Target, an archaeal exosome protein: MGVHGGEWRVHASAVDDIQVIEDSLAWLSGDITSVSTQKDKSALGAPMFTIISKMTAKQSIFSLGRLQSESVKQILDSGLESRIDEDKFLHLRIDLDALCRGEGEISVDKNAMVAKGRFKLEVYPGQSVNEVAMGIFEDLRDK

Starting binder, a nanobody (VHH): QVQLVESGGGLVQPGRSLRLSCAASGYTIIDSPMAWYRQAPGKQRELVASIFPRGSTYYADSVKGRFTISRDNGKNTVYLQMNSLKPEDTAVYYCNVINEGYWGQGTQVTVSS

This is the structural model for those sequences.
């Protein structure tokens, strides 16, 4: 359906509410079993956490459907070429404070904490990467 | 037709408690984050509290420690327990299904001597 799969990833510290982030990613992906948390240490020995939701193609489309209508419009208006890398991954940044309140809002603030989304686009011969990505977001807008 | 019906508001003295309820019909809340907002006269509507399907909560700093949001999925209902009420808590309180745009009509809470 336009993607092979995707993931949401949050980097957090001990001062963050890890359970809220886990619950928000469970909501965002639709599947708590997709969410895992890895604990590590910073260079200074402070606890650090990486919370990841790895999604199937179906879950990825479902998850993108959790974006606010205004965010979908903003993505379409700004275009998708700058969000797609040479390996055909679509990259999105969701404002973490909003996500922890239950809102799927894209972030335009480079200094904000975010959930980072990465979605492998499914591009067949004869299709352009941009057309595939636009089609996904046009379908989301029209729902 | 989706309806959210708030109840439990009223006039109370400072320091007292109220419990708000939001009963949903036409929509099953079990998989949705739910929120309480409030709007005082002349002010913008502000988020008071929210709760995820799995139980994690968020509270505005102004109510943290005094208010408790909860949900009863079996009754399709969300609650807001408001303790140690202050005059600045006076507002119309609205129930909301986050990310779906469904809102209740609101219930008035007035905290005054």
């Amino acid at each position: 359906m336009g993607v092979h799969g995707g993931e949401w990833r949050v980097h957090a510290s001990a001062v963050d509410d890890i359970q809220v982030i886990e619950d928000s990613l469970a909501w965002l992906s639709g599947d708590i079993t997709s969410v895992s948390t890895q604990k590590d240490k910073s260079a200074l020995g402070a606890p650090m956490f990486t919370i990841i939701s790895k999604m199937t193609a179906k879950q990825s489309i479902f998850s993108l459907g959790r974006l606010q209508s205004e965010s979908v419009k903003q993505i379409l208006d700004s275009g998708l070429e700058s969000r797609i890398d040479e390996d055909k991954f679509l990259h999105l940044r969701i404002d973490l404070d909003a996500l922890c309140r239950g809102e799927g809002e894209i972030s335009v603030d480079k200094n904000a904490m975010v959930a980072k989304g990465r979605f492998k686009l499914e591009v067949y011969p004869g299709q352009s990467v941009n057309e595939v990505a636009m089609g996904i977001f046009e379908d989301l807008r029209d729902k | 037709q989706v309806q959210l019906v708030e109840s439990g508001g009223g006039l109370v003295q400072p320091g007292r408690s109220l419990r708000l309820s939001c009963a949903a019909s036409g929509y099953t809340i079990i998989d949705s984050p739910m929120a309480w907002y409030r709007q005082a006269p002349g002010k913008q509507r502000e988020l008071v509290a929210s709760i995820f399907p799995r139980g994690s909560t968020y509270y505005a700093d102004s109510v943290k420690g005094r208010f408790t949001i909860s949900r009863d999925n079996g009754k399709n209902t969300v609650y807001l327990q408001m303790n140690s009420l202050k005059p600045e808590d006076t507002a119309v309180y609205y129930c909301n299904v986050i990310n779906e745009g469904y809102w209740g009509q609101g219930t008035q809470v007035t905290v005054s001597s």

The structures here are modeled, so every effect on binding is a prediction rather than a measurement. Residues are numbered sequentially along each chain, not by an antibody scheme.

The site is mostly helical, with an acidic D23, an aromatic W27 and a stretch from C100 to E103 that runs out of a helix into a loop. From the binder's CDR2, F52 lies against target D23, S24, W27, C100 and G102, while R54 and S56 make polar contacts with D23. Binder L47 and Y58 rest against target R101. P33 in CDR1 and I98 and N99 in CDR3 complete the interface. Each trial starts from the parent, the best design so far.

## Trial 1: G55Y, S56I, I98N

Together, G55Y, S56I and I98N are predicted to weaken binding greatly. In the parent, G55 grazes target D23, S56 hydrogen-bonds to it, and I98 sits against target G102 and E103. The variant has no reliable pose, so its contacts are unknown. Losing the serine hydroxyl is one plausible cost, but the three effects cannot be separated.

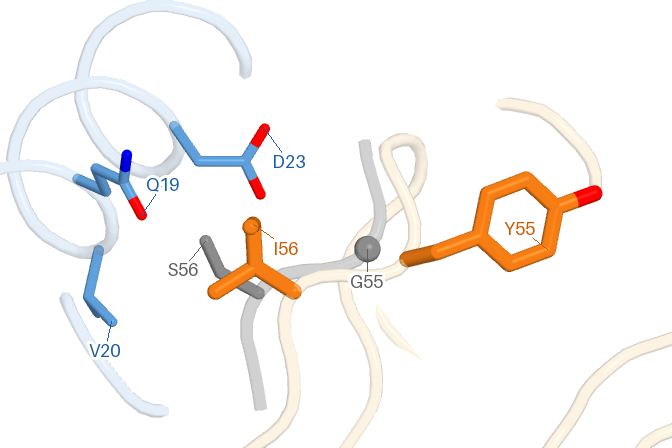
Binder S56I and G55Y near target Q19, V20 and D23, with old side chains gray, new ones orange and target residues blue. Dashes in these pictures mark polar contacts in a single prediction; the text counts only contacts that most of the models share.

## Trial 2: N99Y

The CDR3 replacement N99Y is predicted to weaken binding sharply. The parent's asparagine touches target W27 and hydrogen-bonds to the backbone of target R66. With tyrosine, the nanobody cannot be placed with confidence. The ring may be too large for a spot where a short amide reaches the target's main chain.

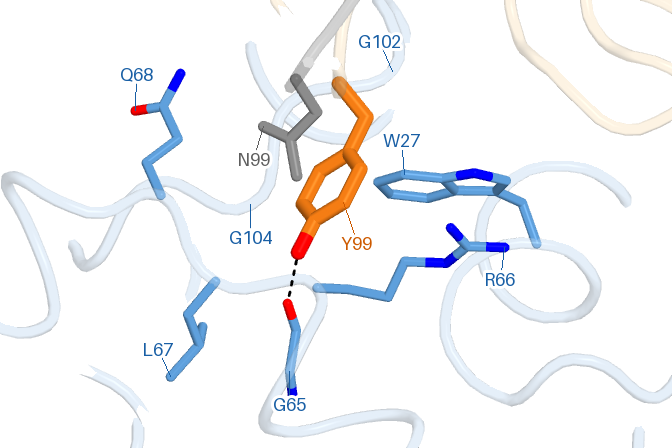
Binder N99Y among target W27, G65, R66, L67 and Q68.

## Trial 3: N99I

At the same position, N99I is predicted to weaken binding by a wide margin. No dependable complex emerges. Isoleucine is much smaller than tyrosine, but its side chain cannot hydrogen-bond to target R66. The two results suggest that position 99 needs to be both compact and polar.

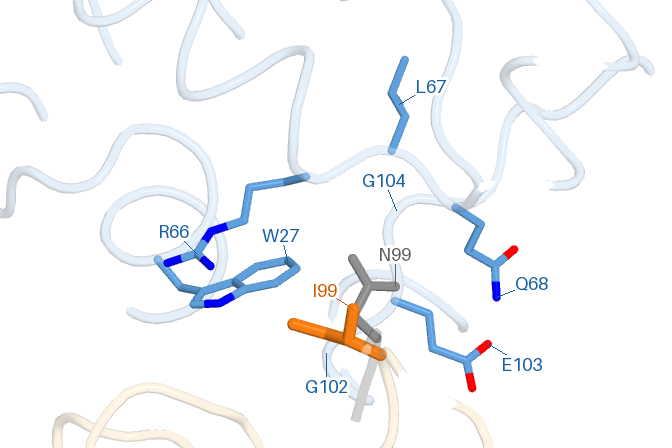
Binder N99I with target W27, R66, G102 and E103.

## Trial 4: S56N

S56N is predicted to weaken binding severely. The parent's serine fits against target V20 and D23, hydrogen-bonding to D23 through both backbone and side chain. Asparagine is also polar, yet leaves the pose uncertain. Its longer side chain probably cannot reproduce that close geometry.

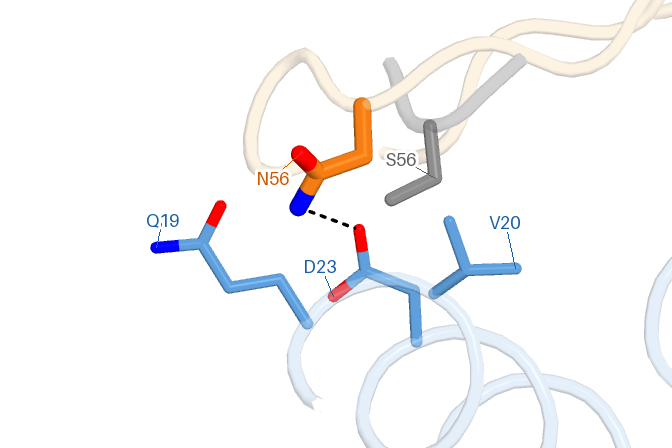
Binder S56N beside target Q19, V20 and D23.

## Trial 5: R54F

Exchanging arginine for phenylalanine, R54F, is predicted to weaken binding. The ring keeps arginine's contacts with target D23 and I32 and adds A26, but the salt bridge to D23 is gone. Elsewhere, binder N99 gains hydrogen bonds to target Q68 and the G104 backbone, while binder Y58 leaves target R101. The new contacts apparently do not make up for the lost charge pair.

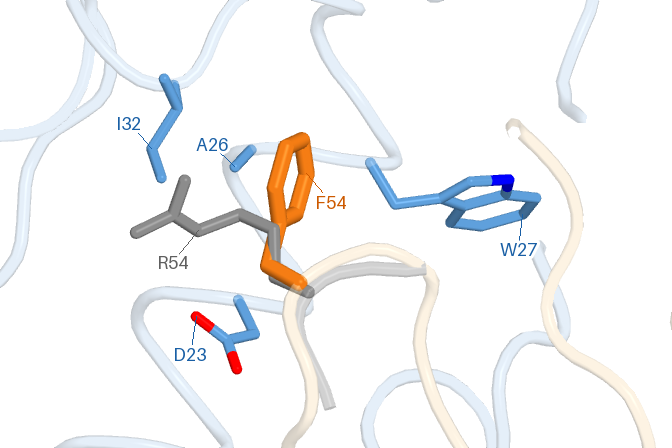
Binder R54F with target D23, A26, W27 and I32.

## Trial 6: F52W, G55D, S56R

The combination of F52W, G55D and S56R is predicted to weaken binding greatly. It yields no trustworthy pose, so only the parent's contacts offer clues. Tryptophan may overfill the space around F52, aspartate puts a negative charge near target D23, and arginine removes the hydroxyl that bonds to D23. Any of these could contribute.

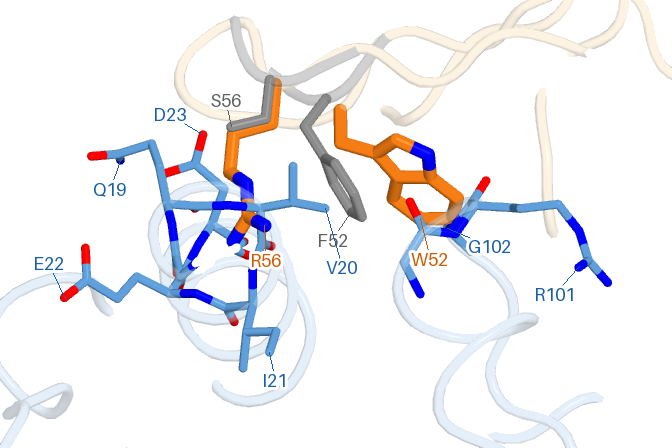
Binder F52W and S56R laid onto the parent's pose, near target V20, D23, C100 and G102.

## Trial 7: F52K, R54K, N99Q

Made together, F52K, R54K and N99Q are predicted to weaken binding markedly. The modeled complex is too uncertain to read. F52K trades a central aromatic ring for a charge. The other two replacements keep their chemistry but change their reach, which could disturb the bonds to target D23 and R66.

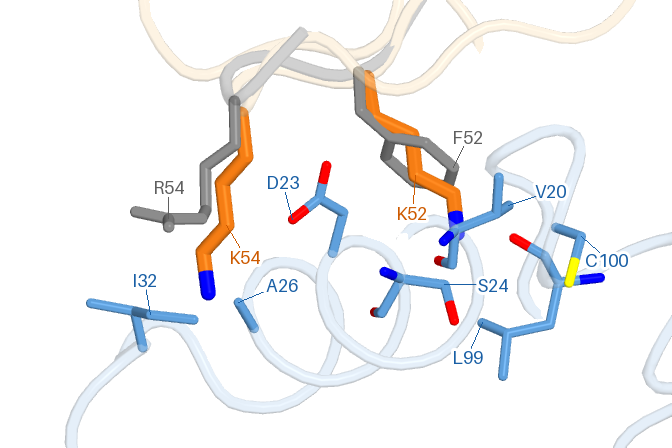
Binder F52K and R54K superimposed on the parent's pose, with target D23, S24, I32 and C100.

## Trial 8: E100V

E100V, in CDR3, is predicted to strengthen binding, and the variant becomes the parent. Neither glutamate nor valine makes steady contact with the target. The neighboring binder N99 does gain a hydrogen bond to the backbone of target G104, so the effect may be indirect, through the shape of the loop.

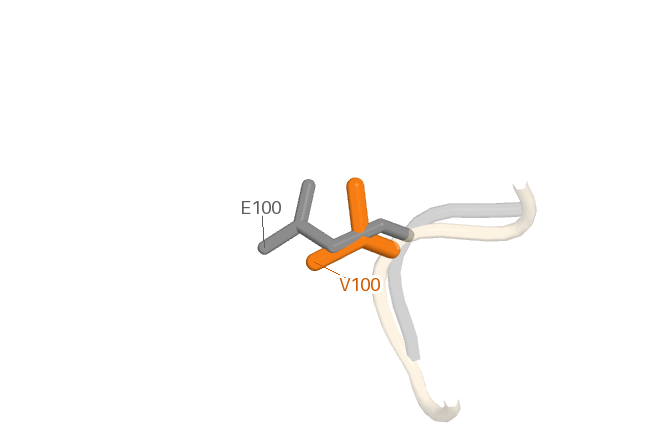
Binder E100V, with no target residue close enough to draw.

## Trial 9: R54Q

On the new parent, R54Q is predicted to weaken binding greatly. Glutamine still touches target D23 but loses both the salt bridge and the contact with target I32. Binder N99 also loses its bond to target G104. Phenylalanine kept I32 and cost less, though on a different parent, which suggests that arginine contributes through packing as well as charge.

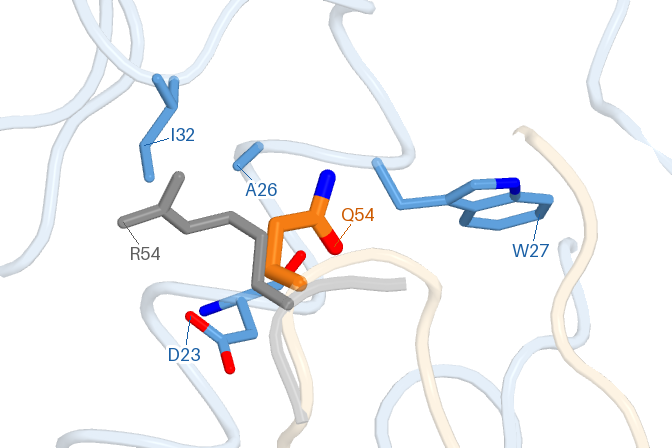
Binder R54Q near target D23, A26, W27 and I32.

## Trial 10: I98H

The replacement I98H is predicted to strengthen binding and joins V100 in the parent. Isoleucine only rests against target G102 and E103. Histidine contacts target R101 and E103, hydrogen-bonding to the R101 backbone and to E103. Binder S50 also gains a bond to the R101 backbone. A polar ring seems to suit this stretch, whose main-chain groups offer partners that a hydrocarbon cannot use.

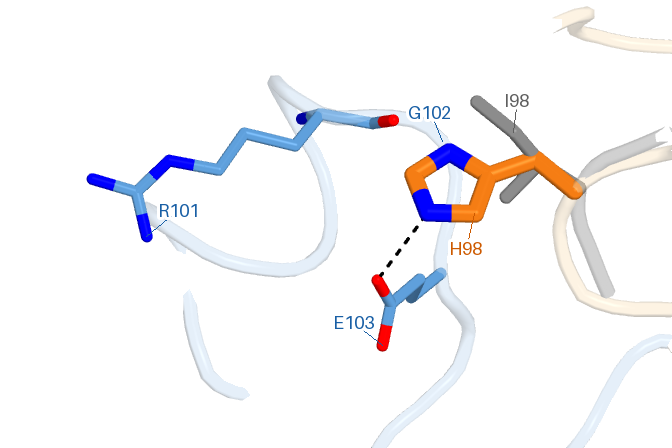
Binder I98H beside target R101, G102 and E103.

## Trial 11: P33F

In CDR1, P33F is predicted to weaken binding sharply. Proline sits against target W27 and G102, whereas the phenylalanine variant finds no reliable pose. The larger ring may lack room among this parent's side chains.

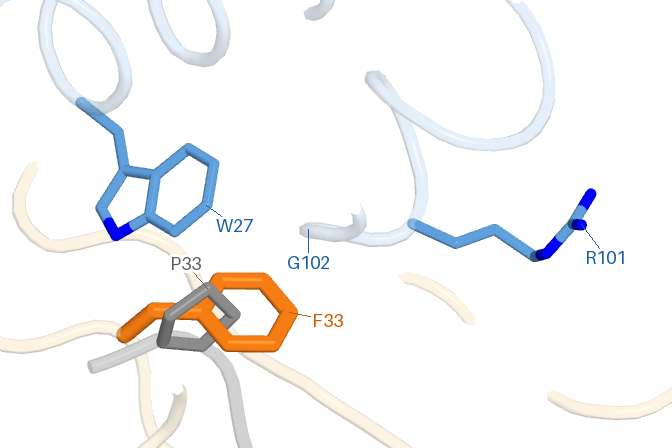
Binder P33F with target W27, R101 and G102.

## Trial 12: P33F, S50G, V100E

P33F combined with S50G and V100E is predicted to strengthen binding. All three carry forward, returning position 100 to its starting glutamate. F33 keeps proline's contacts with target W27 and G102 and adds R101. G50 gives up serine's bond to the R101 backbone, and position 100 still has no steady target contact.

The surroundings shift too. Binder P53 now meets target W27. Binder H98 gains a bond to the target G102 backbone but loses its packing against R101 and its bond to E103, and binder N99 trades contact with target E103 for R66.

Since P33F alone is unfavorable, its effect depends on one or both companions. Glycine at 50 plausibly makes room for the ring, although no variant separates this from V100E.

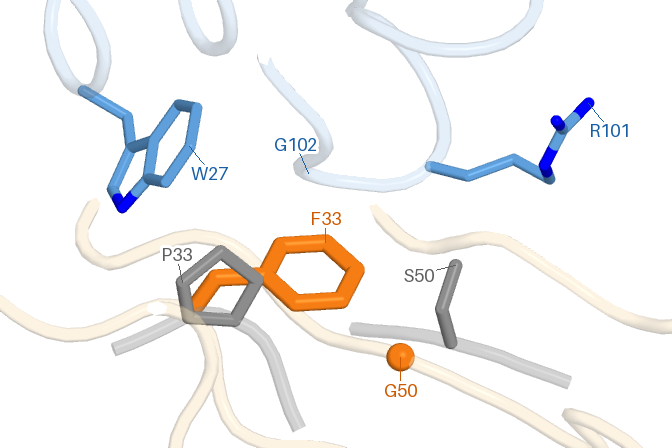
Binder P33F and S50G near target W27, R101 and G102.

## Trial 13: P53A, G55F, Y58D

Three CDR2 replacements, P53A, G55F and Y58D, are predicted to weaken binding severely. In the parent, P53 touches target W27, G55 skims target D23, and Y58 lies against target R101. The variant cannot be docked with confidence. Aspartate might in principle pair with R101, but the set shrinks two packing residues and adds bulk at a glycine, and the cause remains unresolved.

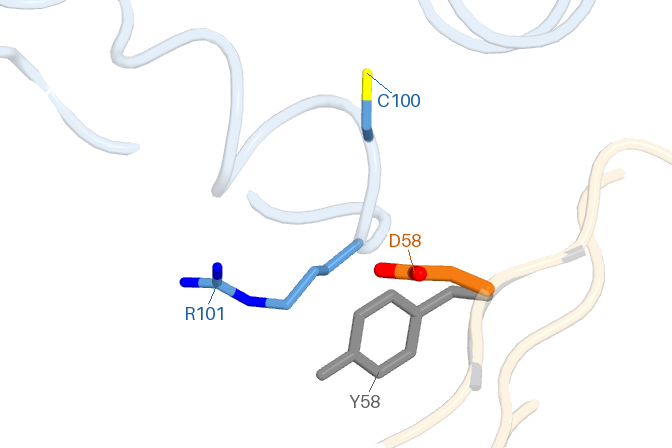
Binder Y58D laid onto the parent's pose, beside target C100 and R101.

## Trial 14: F33N

F33N is predicted to weaken binding by a large margin. Asparagine retains target W27 but no longer reaches R101 or G102, and binder L47 also loses R101. In this parent, position 33 appears to need a broad nonpolar surface that spans all three target residues.

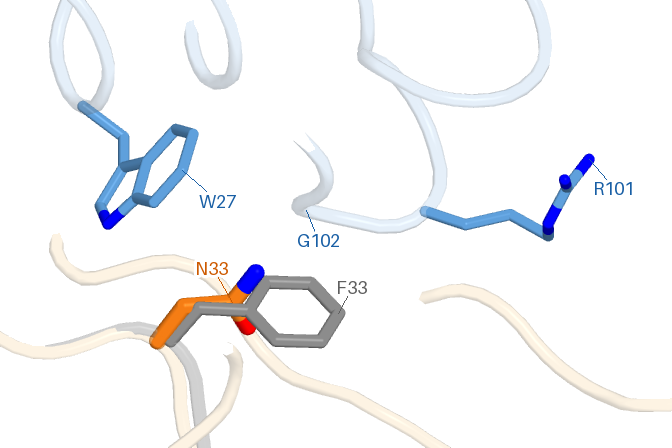
Binder F33N with target W27, R101 and G102.

## Trial 15: P53S

Changing proline to serine, P53S, is predicted to weaken binding. Proline leans on target W27, while serine makes no lasting contact. Proline rings often pack well against aromatic faces, and the rigid backbone may also help hold CDR2 in shape.

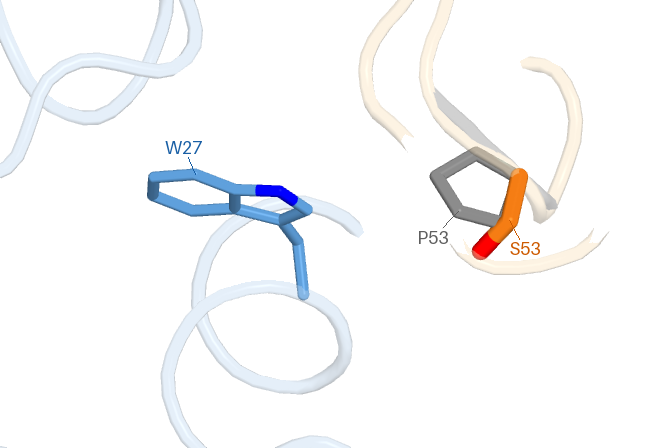
Binder P53S beside target W27.

## Trial 16: F33L, R54A, H98I

As a set, F33L, R54A and H98I are predicted to weaken binding greatly. Leucine keeps target W27 and G102 but misses R101. Alanine touches target D23 without the salt bridge or the I32 contact. Isoleucine only brushes target W27 and G102, losing histidine's two bonds to the target backbone. Binder L47 leaves target R101, although binder Y58 gains a bond to its backbone. With losses at all three positions, none can be singled out.

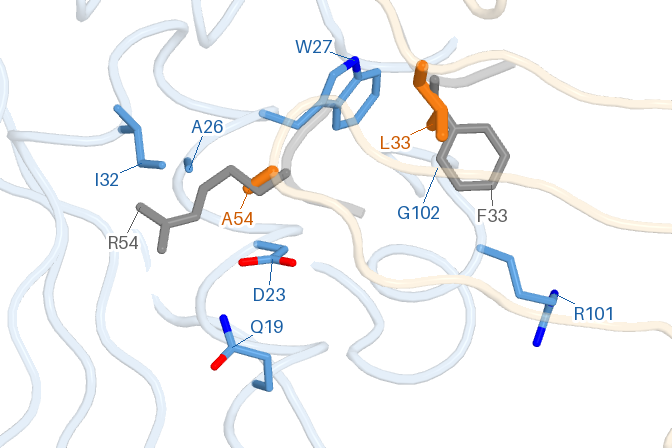
Binder F33L and R54A among target D23, W27, I32, R101 and G102.

## The best design

The best design comes from trial 12. It differs from the start by P33F, S50G and I98H, which together are predicted to strengthen binding greatly.

Final sequence: QVQLVESGGGLVQPGRSLRLSCAASGYTIIDSFMAWYRQAPGKQRELVAGIFPRGSTYYADSVKGRFTISRDNGKNTVYLQMNSLKPEDTAVYYCNVHNEGYWGQGTQVTVSS

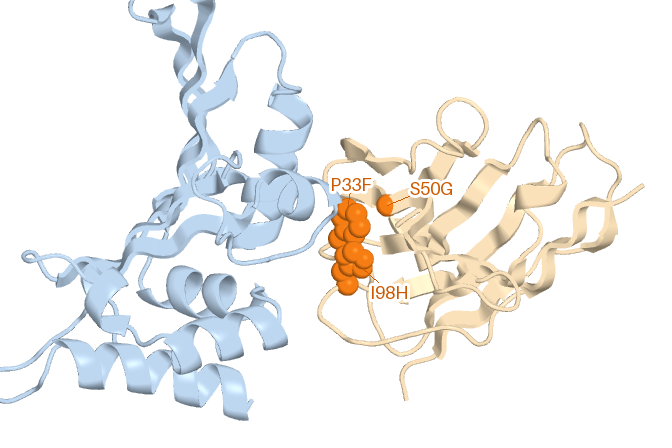
The whole final complex, with the target pale blue, the binder pale orange and side chains that differ from the start as orange spheres.

## What this target wants

Around target D23, the predictions favor a long, positive arginine at binder position 54 and a small, hydrogen-bonding serine at 56. Against target W27 they favor rings: binder F33, P53 and F52, though F52 is never replaced alone. F33 is favored only in the design that also carries G50 and E100, probably because it needs space.

Along the target's backbone, the predictions favor polar side chains of the right reach. In the final model, binder H98 bonds to target R101 and G102, and binder N99 to target G65 and R66. Binder L47 and Y58 add packing against target R101.

The predictions argue against removing the charge at 54, lengthening 56, placing a bulky or nonpolar residue at 99, and swapping the rings at 33 or 53 for small polar groups.